A binder for this site must cover a broad, greasy surface of helices, where phenylalanine, leucine, valine and alanine lie among charged side chains. The chemical problem is to shield the nonpolar groups from water without crowding them or leaving a buried charge unpaired. The target is an R3H domain-containing protein from Actinomycetota, possibly just one domain of it.

Target sequence: MSEEKELEQQGEIAADFIEEFLDVADLDGDLEIEFKKERVYISVQSDAKSNLGKISDPDTVEAVQELARLAVQAKTGEMSRLILDIGGSRQAKTDKLKQLVERTIEKLEESDSEQHLKPMTSYDRKQVHDMVSEAGFVSESEGQGRDRHIVVRKP

Starting binder, a 63-residue minibinder: SDDDEDSVLRIARKALRILIEIFPGLIEWVERVGKELSSDPEFVEEEVEDLEEAAAEVARRRQ

Modelled complex:
């Protein structure tokens, strides 16, 4: 079976699993399936009135993703490299961090004092560092353990 | 290998537990999926009992 046929089979099995889950959970969602570079991407979207928000939490999305991957493995013998997004959950977190950076820069421009952000995870700090750099400002991580946080400064 | 099977069961159990915490009414679907994913037509009875108790606990907390 060609690699393209294998991805199409994986996508069909994964989509069927996710659609069955949405049906039994009485959730409204539309699936979009893409095949890129040996991966299946499935996005579940709905309008703002949908109850899809019940499952857009990252841990819940990961749970559905892992079950869909296992469903593919059970039928094909191969573990899928499926990537699942539900309700734009990954983008929502990124948008919140972006708003934080924008507010921080506003405060920095209003004063001469550097801005200290609340402690956050290493993953979130990496995203914030990238956002600050893209905005033309400077940032460093300071502190240790639970106190480790970002400091933003003018260039 | 036996490590791969243990990993499948561990992943499935964690994921199904997460879903039953949100949708306790899906217990029949969850049990069927667990049996299918484990490749065991007699999905371990202890796992089923744990999932049923989790669903009941969630239902009690929501009253």
């Amino acid at each position: 079976m060609s690699e393209e046929k294998e991805l199409e089979q994986q996508g069909e099995i994964a989509a069927d699993f996710i659609e069955e889950f949405l049906d039994v959970a009485d959730l409204d969602g539309d699936l979009e399936i893409e095949f890129k570079k040996e991966r299946v991407y499935i996005s579940v979207q709905s309008d703002a009135k949908s109850n899809l928000g019940k499952i857009s939490d990252p841990d819940t999305v990961e749970a559905v993703q892992e079950l869909a991957r296992l469903a593919v493995q059970a039928k094909t013998g191969e573990m899928s490299r499926l990537i699942l997004d539900i309700g734009g959950s990954r983008q929502a977190k990124t948008d919140k961090l972006k708003q934080l950076v924008e507010r921080t820069i506003e405060k920095l421009e209003e004063s001469d004092s550097e801005q200290h952000l609340k402690p956050m995870t290493s993953y979130d700090r990496k995203q914030v560092h990238d956002m600050v750099s893209e905005a033309g400002f400077v940032s460093e991580s300071e502190g240790q353990g639970r106190d480790r946080h970002i400091v933003v400064r003018k260039p | 290998s036996d490590d791969d099977e243990d990993s499948v069961l561990r992943i499935a159990r964690k994921a199904l537990r997460i879903l039953i915490e949100i949708f306790p009414g899906l217990i029949e679907w969850v049990e069927r999926v667990g049996k299918e994913l484990s490749s065991d037509p007699e999905f371990v009875e202890e796992e089923v009992e744990d999932l049923e108790e989790a669903a009941a606990e969630v239902a009690r907390r929501r009253q």

All structures and outcomes here are computed, and none has been tested by experiment.

The binder meets the target with two helices and the loop between them. Each variant is compared with the reference, the best design so far, which is initially the starting binder. Mutations are always in the binder, and the residues they touch belong to the target.

The first variant changes alanine 15 to isoleucine, phenylalanine 23 to alanine and leucine 37 to phenylalanine. In the reference, Ala15 on the first helix meets target Ala63 and Leu67. Phe23 in the loop lies against Phe21, Ala25, Leu27, Lys54 and Ile55, and Leu37 on the second helix covers Leu70 and Ala71. Predicted affinity is far lower, and no reliable binding arrangement emerges. Crowding at the helices and an emptied pocket at the loop may both contribute.

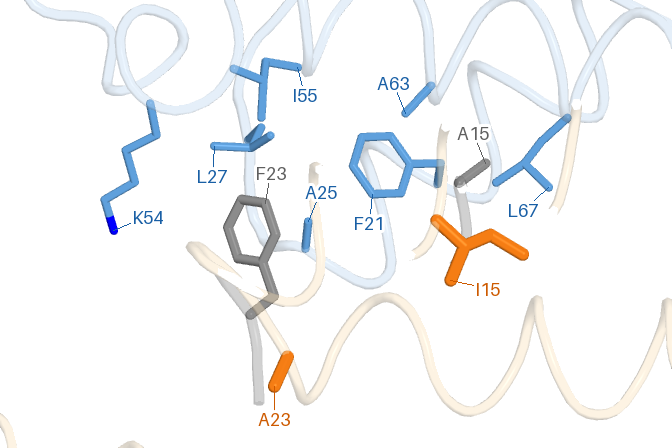
Phenylalanine 23 to alanine and alanine 15 to isoleucine, overlaid on the reference pose near target Phe21, Ile55 and Leu67, with old side chains gray, new ones orange and target residues blue. Each close-up shows one of several predicted models, with close polar atoms joined by dashes; the text goes by what most predictions agree on, which may be fewer bonds.

Next come leucine 19 to phenylalanine and glutamate 36 to proline. Leu19, on the first helix, touches target Phe21, while Glu36, on the second, has no steady partner. The pair is predicted to be severely damaging, leaving the binder's position uncertain. Proline lacks the backbone hydrogen that a helix needs, so it could distort the second helix regardless of how the ring fits.

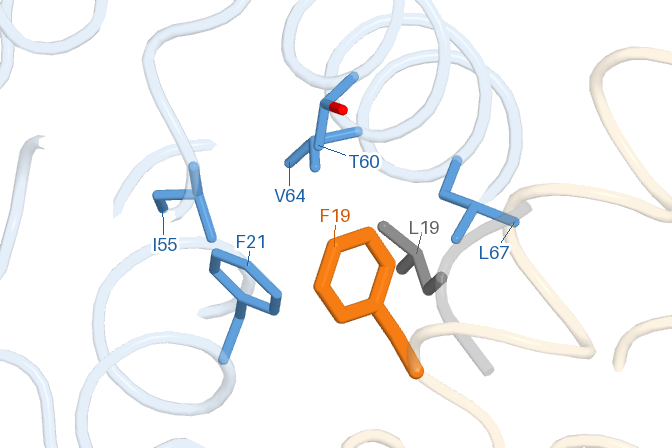
Leucine 19 to phenylalanine near target Phe21, Ile55 and Val64.

Phenylalanine 23 to leucine and leucine 37 to lysine alter the loop's contact around target Phe21 and the second helix's contact with Leu70 and Ala71. This variant comes out far behind in the prediction, with no trustworthy complex. Leucine offers less surface than the ring, and lysine brings a charge to a nonpolar patch.

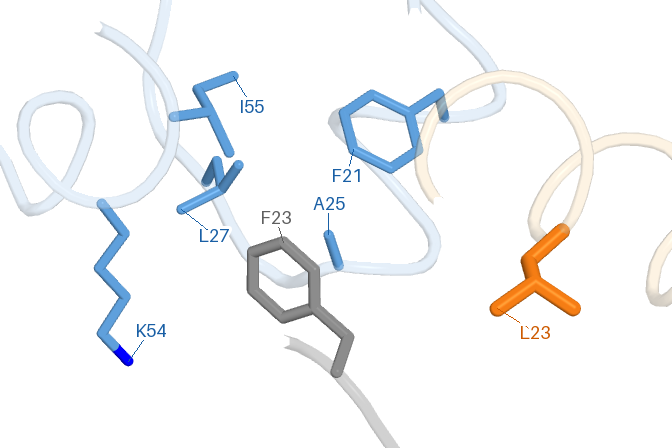
Phenylalanine 23 to leucine, overlaid on the reference pose near target Phe21, Leu27 and Ile55.

Another variant pairs alanine 15 to aspartate, opposite target Ala63 and Leu67, with leucine 37 to methionine, opposite Leu70 and Ala71. Predicted affinity is much lower, and the docking is unresolved. Aspartate is the likelier culprit, since burying a carboxylate costs it its water, but the methionine cannot be cleared.

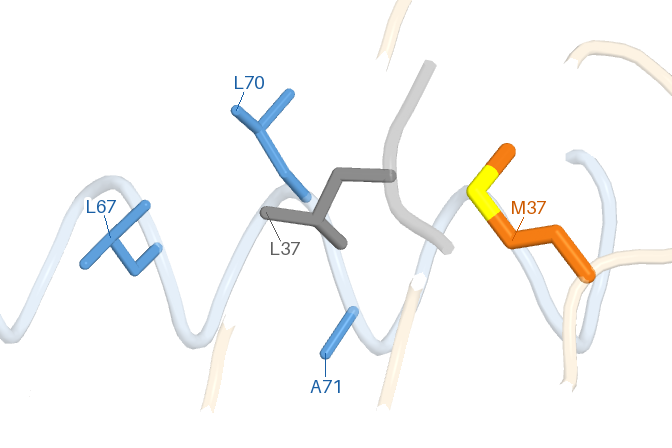
Leucine 37 to methionine, overlaid on the reference pose near target Leu67, Leu70 and Ala71.

Leucine 19 to tyrosine, leucine 26 to serine and leucine 37 to tyrosine are tried together. Leu19 touches target Phe21, Leu26 in the loop covers Val24 and Ala25, and Leu37 meets Leu70 and Ala71. The set is predicted to be highly damaging and yields no dependable pose. Each mutation puts a hydroxyl where there was only hydrocarbon, perhaps without a hydrogen-bond partner.

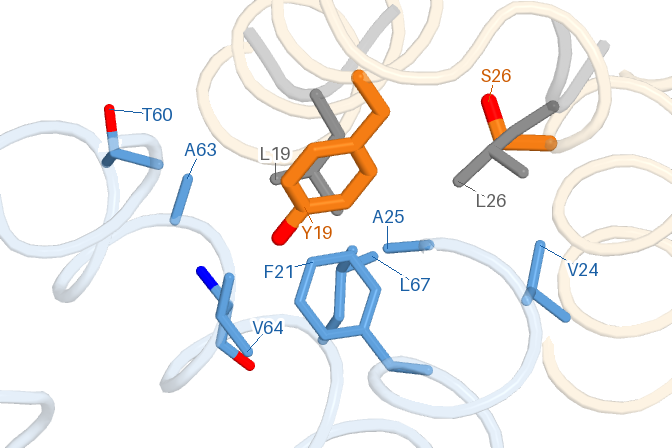
Leucine 19 to tyrosine and leucine 26 to serine near target Phe21, Val24 and Ala25.

The next variant carries isoleucine 11 to alanine, isoleucine 18 to glutamate and phenylalanine 23 to leucine. On the first helix, Ile11 rests on target Glu66 and Leu70, and Ile18 on Ala63; Phe23 fills the hollow by Phe21 and Ile55. It falls far behind in the prediction and cannot be placed with confidence. Nonpolar surface is lost at each position, and the glutamate might be repelled by target Asp59.

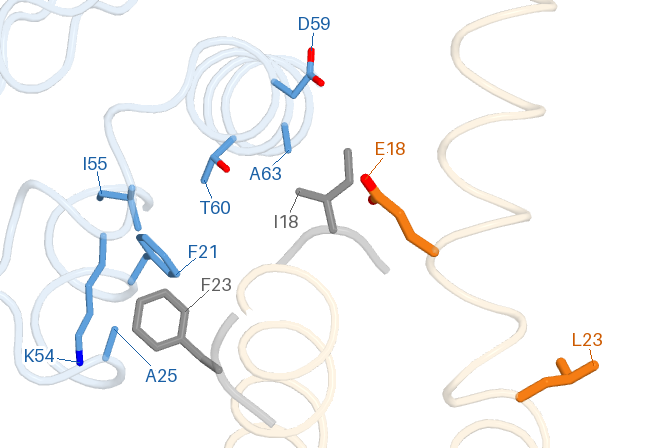
Phenylalanine 23 to leucine and isoleucine 18 to glutamate, overlaid on the reference pose near target Phe21, Asp59 and Ala63.

Isoleucine 11 to phenylalanine and isoleucine 18 to valine revisit the contacts with target Glu66, Leu70 and Ala63. Predicted affinity is far lower, with no settled complex. Both replacements are hydrophobic, which suggests that shape matters as well as greasiness.

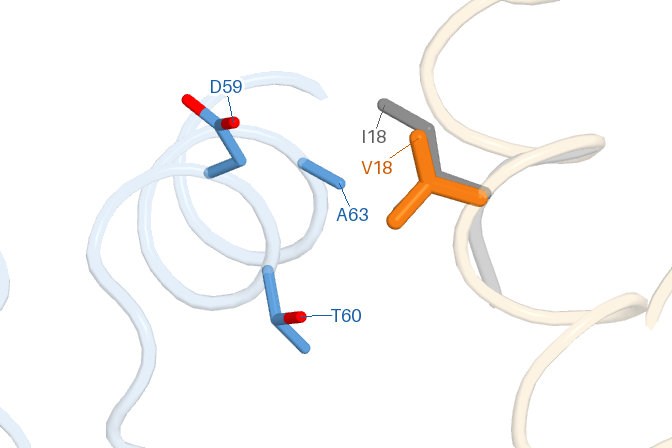
Isoleucine 18 to valine near target Asp59, Thr60 and Ala63.

Valine 8 to alanine, isoleucine 11 to threonine and phenylalanine 23 to serine all shorten side chains. Val8, on the first helix, shares target Leu70 with Ile11, which also touches Glu66, while Phe23 occupies its hollow by Phe21. The variant comes out behind in the prediction. Ala8 only grazes Leu70, Thr11 keeps Glu66 alone, and Ser23 has no lasting contact, so reduced burial probably explains the decline. A pose survives without the ring, however, so losing Phe23 may not by itself explain the earlier, larger losses.

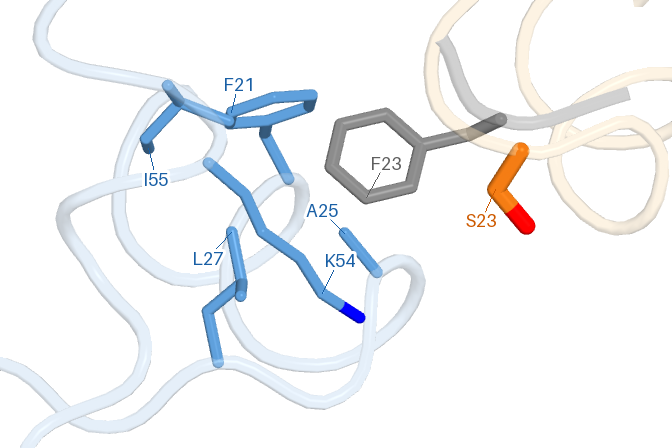
Phenylalanine 23 to serine near target Phe21, Ala25, Leu27, Lys54 and Ile55.

Alanine 15 to leucine is then joined by leucine 26 to aspartate. The old residues face target Ala63 and Leu67, and Val24 and Ala25, respectively. The combination is predicted to be very damaging, and no clear binding mode remains. Leucine may be too large for the gap between helices, and aspartate is a poor cover for valine.

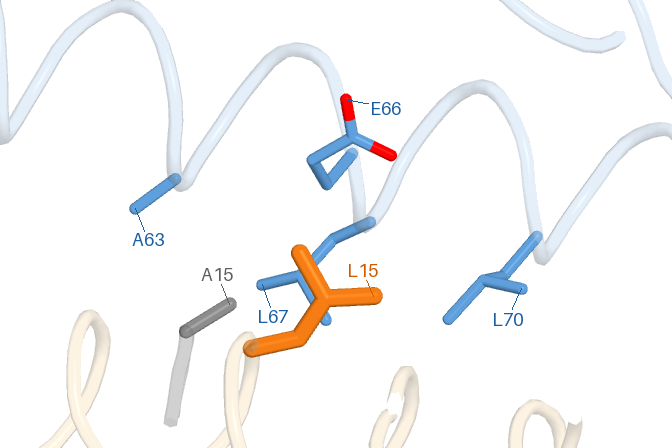
Alanine 15 to leucine, overlaid on the reference pose near target Ala63 and Leu67.

Isoleucine 18 to glycine, leucine 26 to valine and leucine 37 to valine change the side chains over target Ala63, Val24 and Leu70, respectively. Predicted affinity is much lower, and the binder's placement is unreliable. Shorter side chains could leave gaps, and glycine tends to loosen a helix.

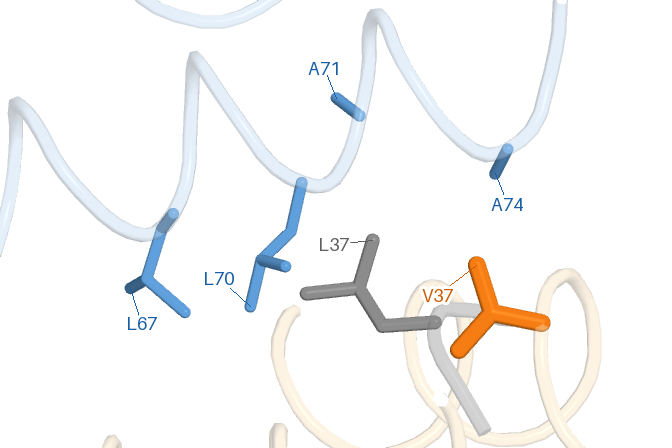
Leucine 37 to valine, overlaid on the reference pose near target Leu70 and Ala71.

Leucine 26 to valine returns alongside tryptophan 29 to leucine. Leu26 covers target Val24 and Ala25, and Trp29, on the second helix, spreads across Phe17, Glu20, Phe21 and Val24. The prediction puts this variant far behind, without a credible pose. Leucine probably cannot span the surface that the broad indole ring covers, though the valine may share the blame.

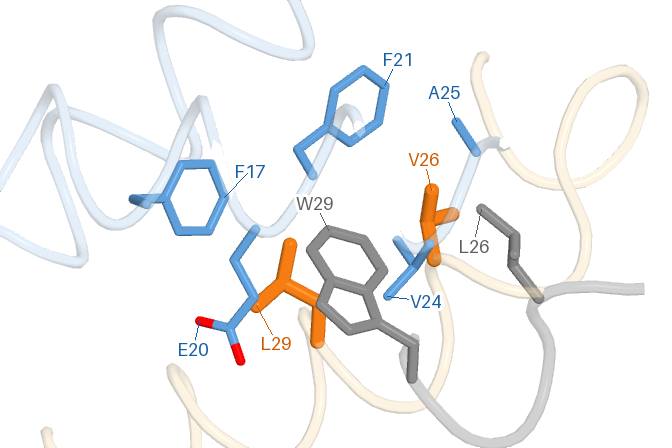
Tryptophan 29 to leucine and leucine 26 to valine near target Phe17, Phe21 and Val24.

Leucine 19 to phenylalanine and leucine 37 to tyrosine place rings at the contacts with target Phe21 and with Leu70 and Ala71. Predicted affinity is far lower, and the complex is poorly defined. There is no proline this time, so the rings themselves, one or both, seem to fit badly.

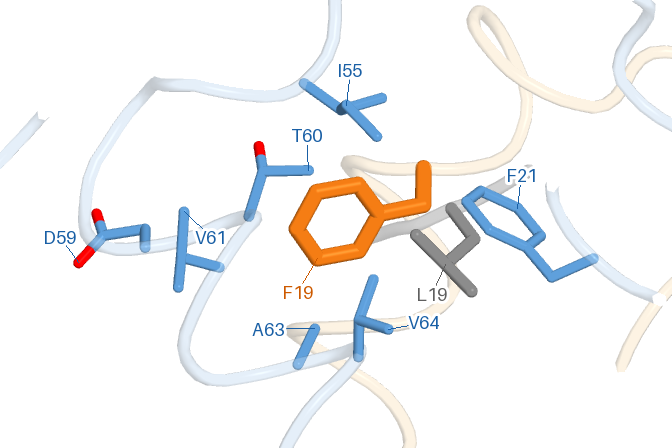
Leucine 19 to phenylalanine, overlaid on the reference pose near target Phe21, Ile55 and Val64.

A further variant combines leucine 19 to alanine, phenylalanine 23 to valine and leucine 37 to phenylalanine. Leu19 and Phe23 both touch target Phe21, and Leu37 lies on Leu70 and Ala71. It is predicted to be severely damaging, again with no firm placement. Target Phe21 would lose cover, and added bulk at the distant position 37 is unlikely to compensate.

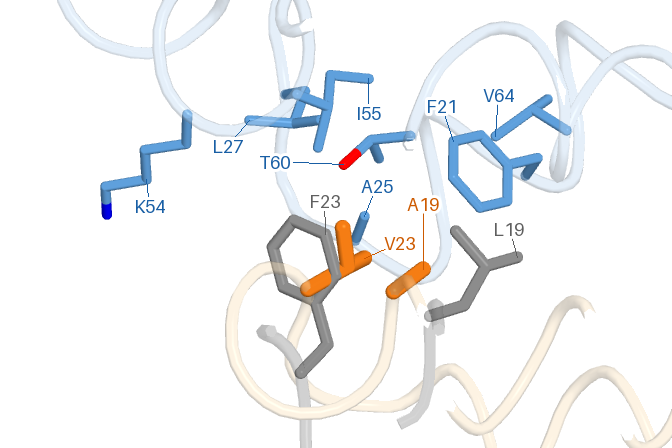
Phenylalanine 23 to valine and leucine 19 to alanine near target Phe21, Ile55 and Val64.

Aspartate 2 to serine, at the start of the first helix, and glutamate 36 to leucine replace residues with no steady target contact. The variant comes out ahead in the prediction and becomes the reference, carrying both mutations forward. Ser2 remains free, but Leu36 settles against target Ala71, Ala74 and Lys75. Binder Leu19 gains Ala63 and Val64, while Leu37 gives up Ala71. Leucine suits alanine methyl groups and the hydrocarbon stem of lysine, so a wider nonpolar interface is the likely explanation, although neither mutation is tested alone.

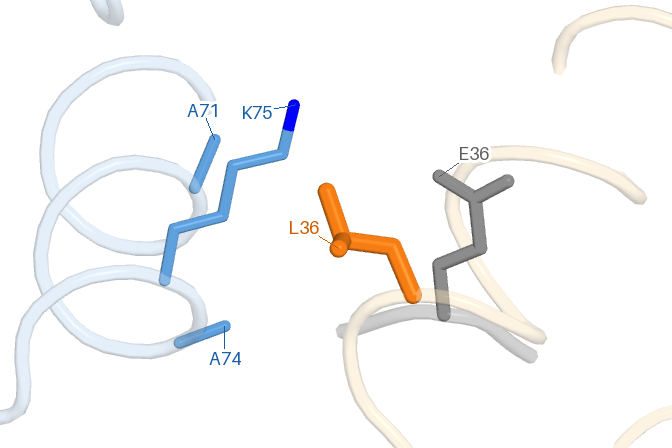
Glutamate 36 to leucine near target Ala71, Ala74 and Lys75.

This reference receives alanine 15 to serine, isoleucine 22 to leucine and leucine 26 to glutamate. Ala15 faces target Ala63 and Leu67, Ile22 on the first helix touches Thr60, and Leu26 now reaches Phe21 as well as Val24 and Ala25. Predicted affinity is much lower, and no convincing complex forms. Polar groups on two nonpolar contacts offer a plausible cause, and the effect of Leu22 cannot be separated.

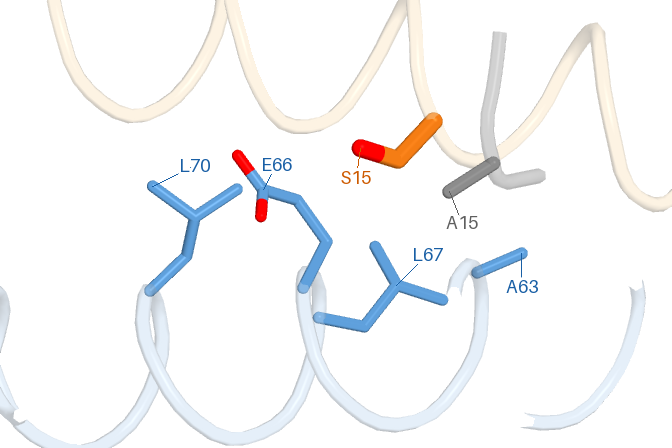
Alanine 15 to serine near target Ala63 and Leu67.

Alanine 12 to tyrosine, leucine 26 to methionine and tryptophan 29 to phenylalanine follow. Ala12, on the first helix, just brushes target Leu67 and Leu70. Leu26 and Trp29 share Phe21 and Val24, with Leu26 extending to Ala25 and Trp29 to Phe17 and Glu20. The variant lands far behind in the prediction. Yet Phe29 keeps the tryptophan's partners, Tyr12 stays marginal, Met26 loses only Ala25, and binder Ile18 gains Thr60. These modest shifts do not account for so large a loss.

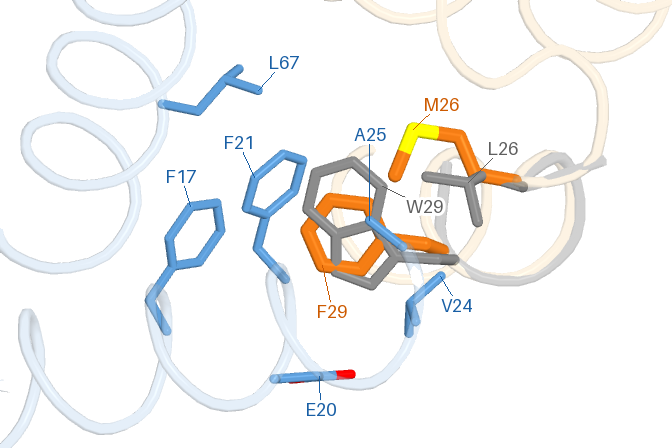
Tryptophan 29 to phenylalanine and leucine 26 to methionine near target Phe17, Phe21, Val24 and Ala25.

Aspartate 6 to arginine, valine 8 to methionine and isoleucine 11 to arginine all lie on the first helix. Asp6 has no steady partner, Val8 touches target Leu70, and Ile11 touches Glu66 and Leu70. The set is predicted to be advantageous, and all three mutations are kept. Met8 extends from Leu70 to Gln73 and Ala74. Arg11 forms a salt bridge with Glu66 while still lying against Leu70, and Arg6 makes no lasting contact. Long, flexible side chains seem to suit this edge, where a charge adjoins a nonpolar patch, but the gain belongs to the group.

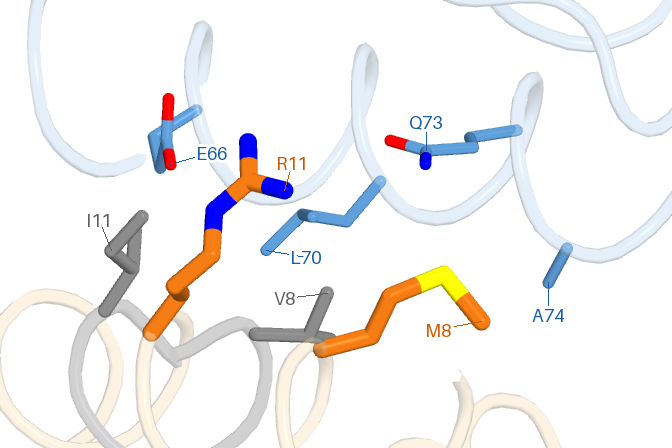
Isoleucine 11 to arginine and valine 8 to methionine near target Glu66, Leu70, Gln73 and Ala74.

This variant is the best overall. With Ser2, Arg6, Met8, Arg11 and Leu36, it has a confidently modelled interface and comes out far ahead of the starting binder in the prediction.

Final sequence: SSDDERSMLRRARKALRILIEIFPGLIEWVERVGKLLSSDPEFVEEEVEDLEEAAAEVARRRQ

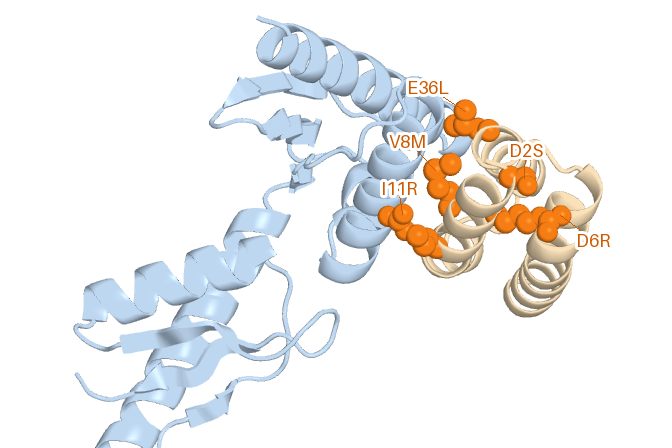
The final complex, with the target pale blue, the binder pale orange and side chains that differ from the start as orange spheres.

The predictions favor a closely fitted hydrophobic center, extended at its edges. On the binder's first helix, that means a small Ala15 against target Ala63 and Leu67, with aliphatic side chains at 16, 18, 19 and 22. Around target Phe21, the favored arrangement is aromatic Phe23 and Trp29 with Leu26 between them, while binder Val33 covers Phe17 and Leu37 covers Leu70. At the edges, the predictions favor long nonpolar side chains at 8 and 36, and arginines at 11 and 32 that pair with target Glu66 and Glu20.

The changes to avoid, on this computed evidence, are bulk or polarity at 15, rings at 19 or 37, smaller side chains at 23 or 29, charges on the nonpolar contacts, and proline or glycine within the helices. Because every variant combines mutations, these preferences are inferred from patterns and are not established for any single position.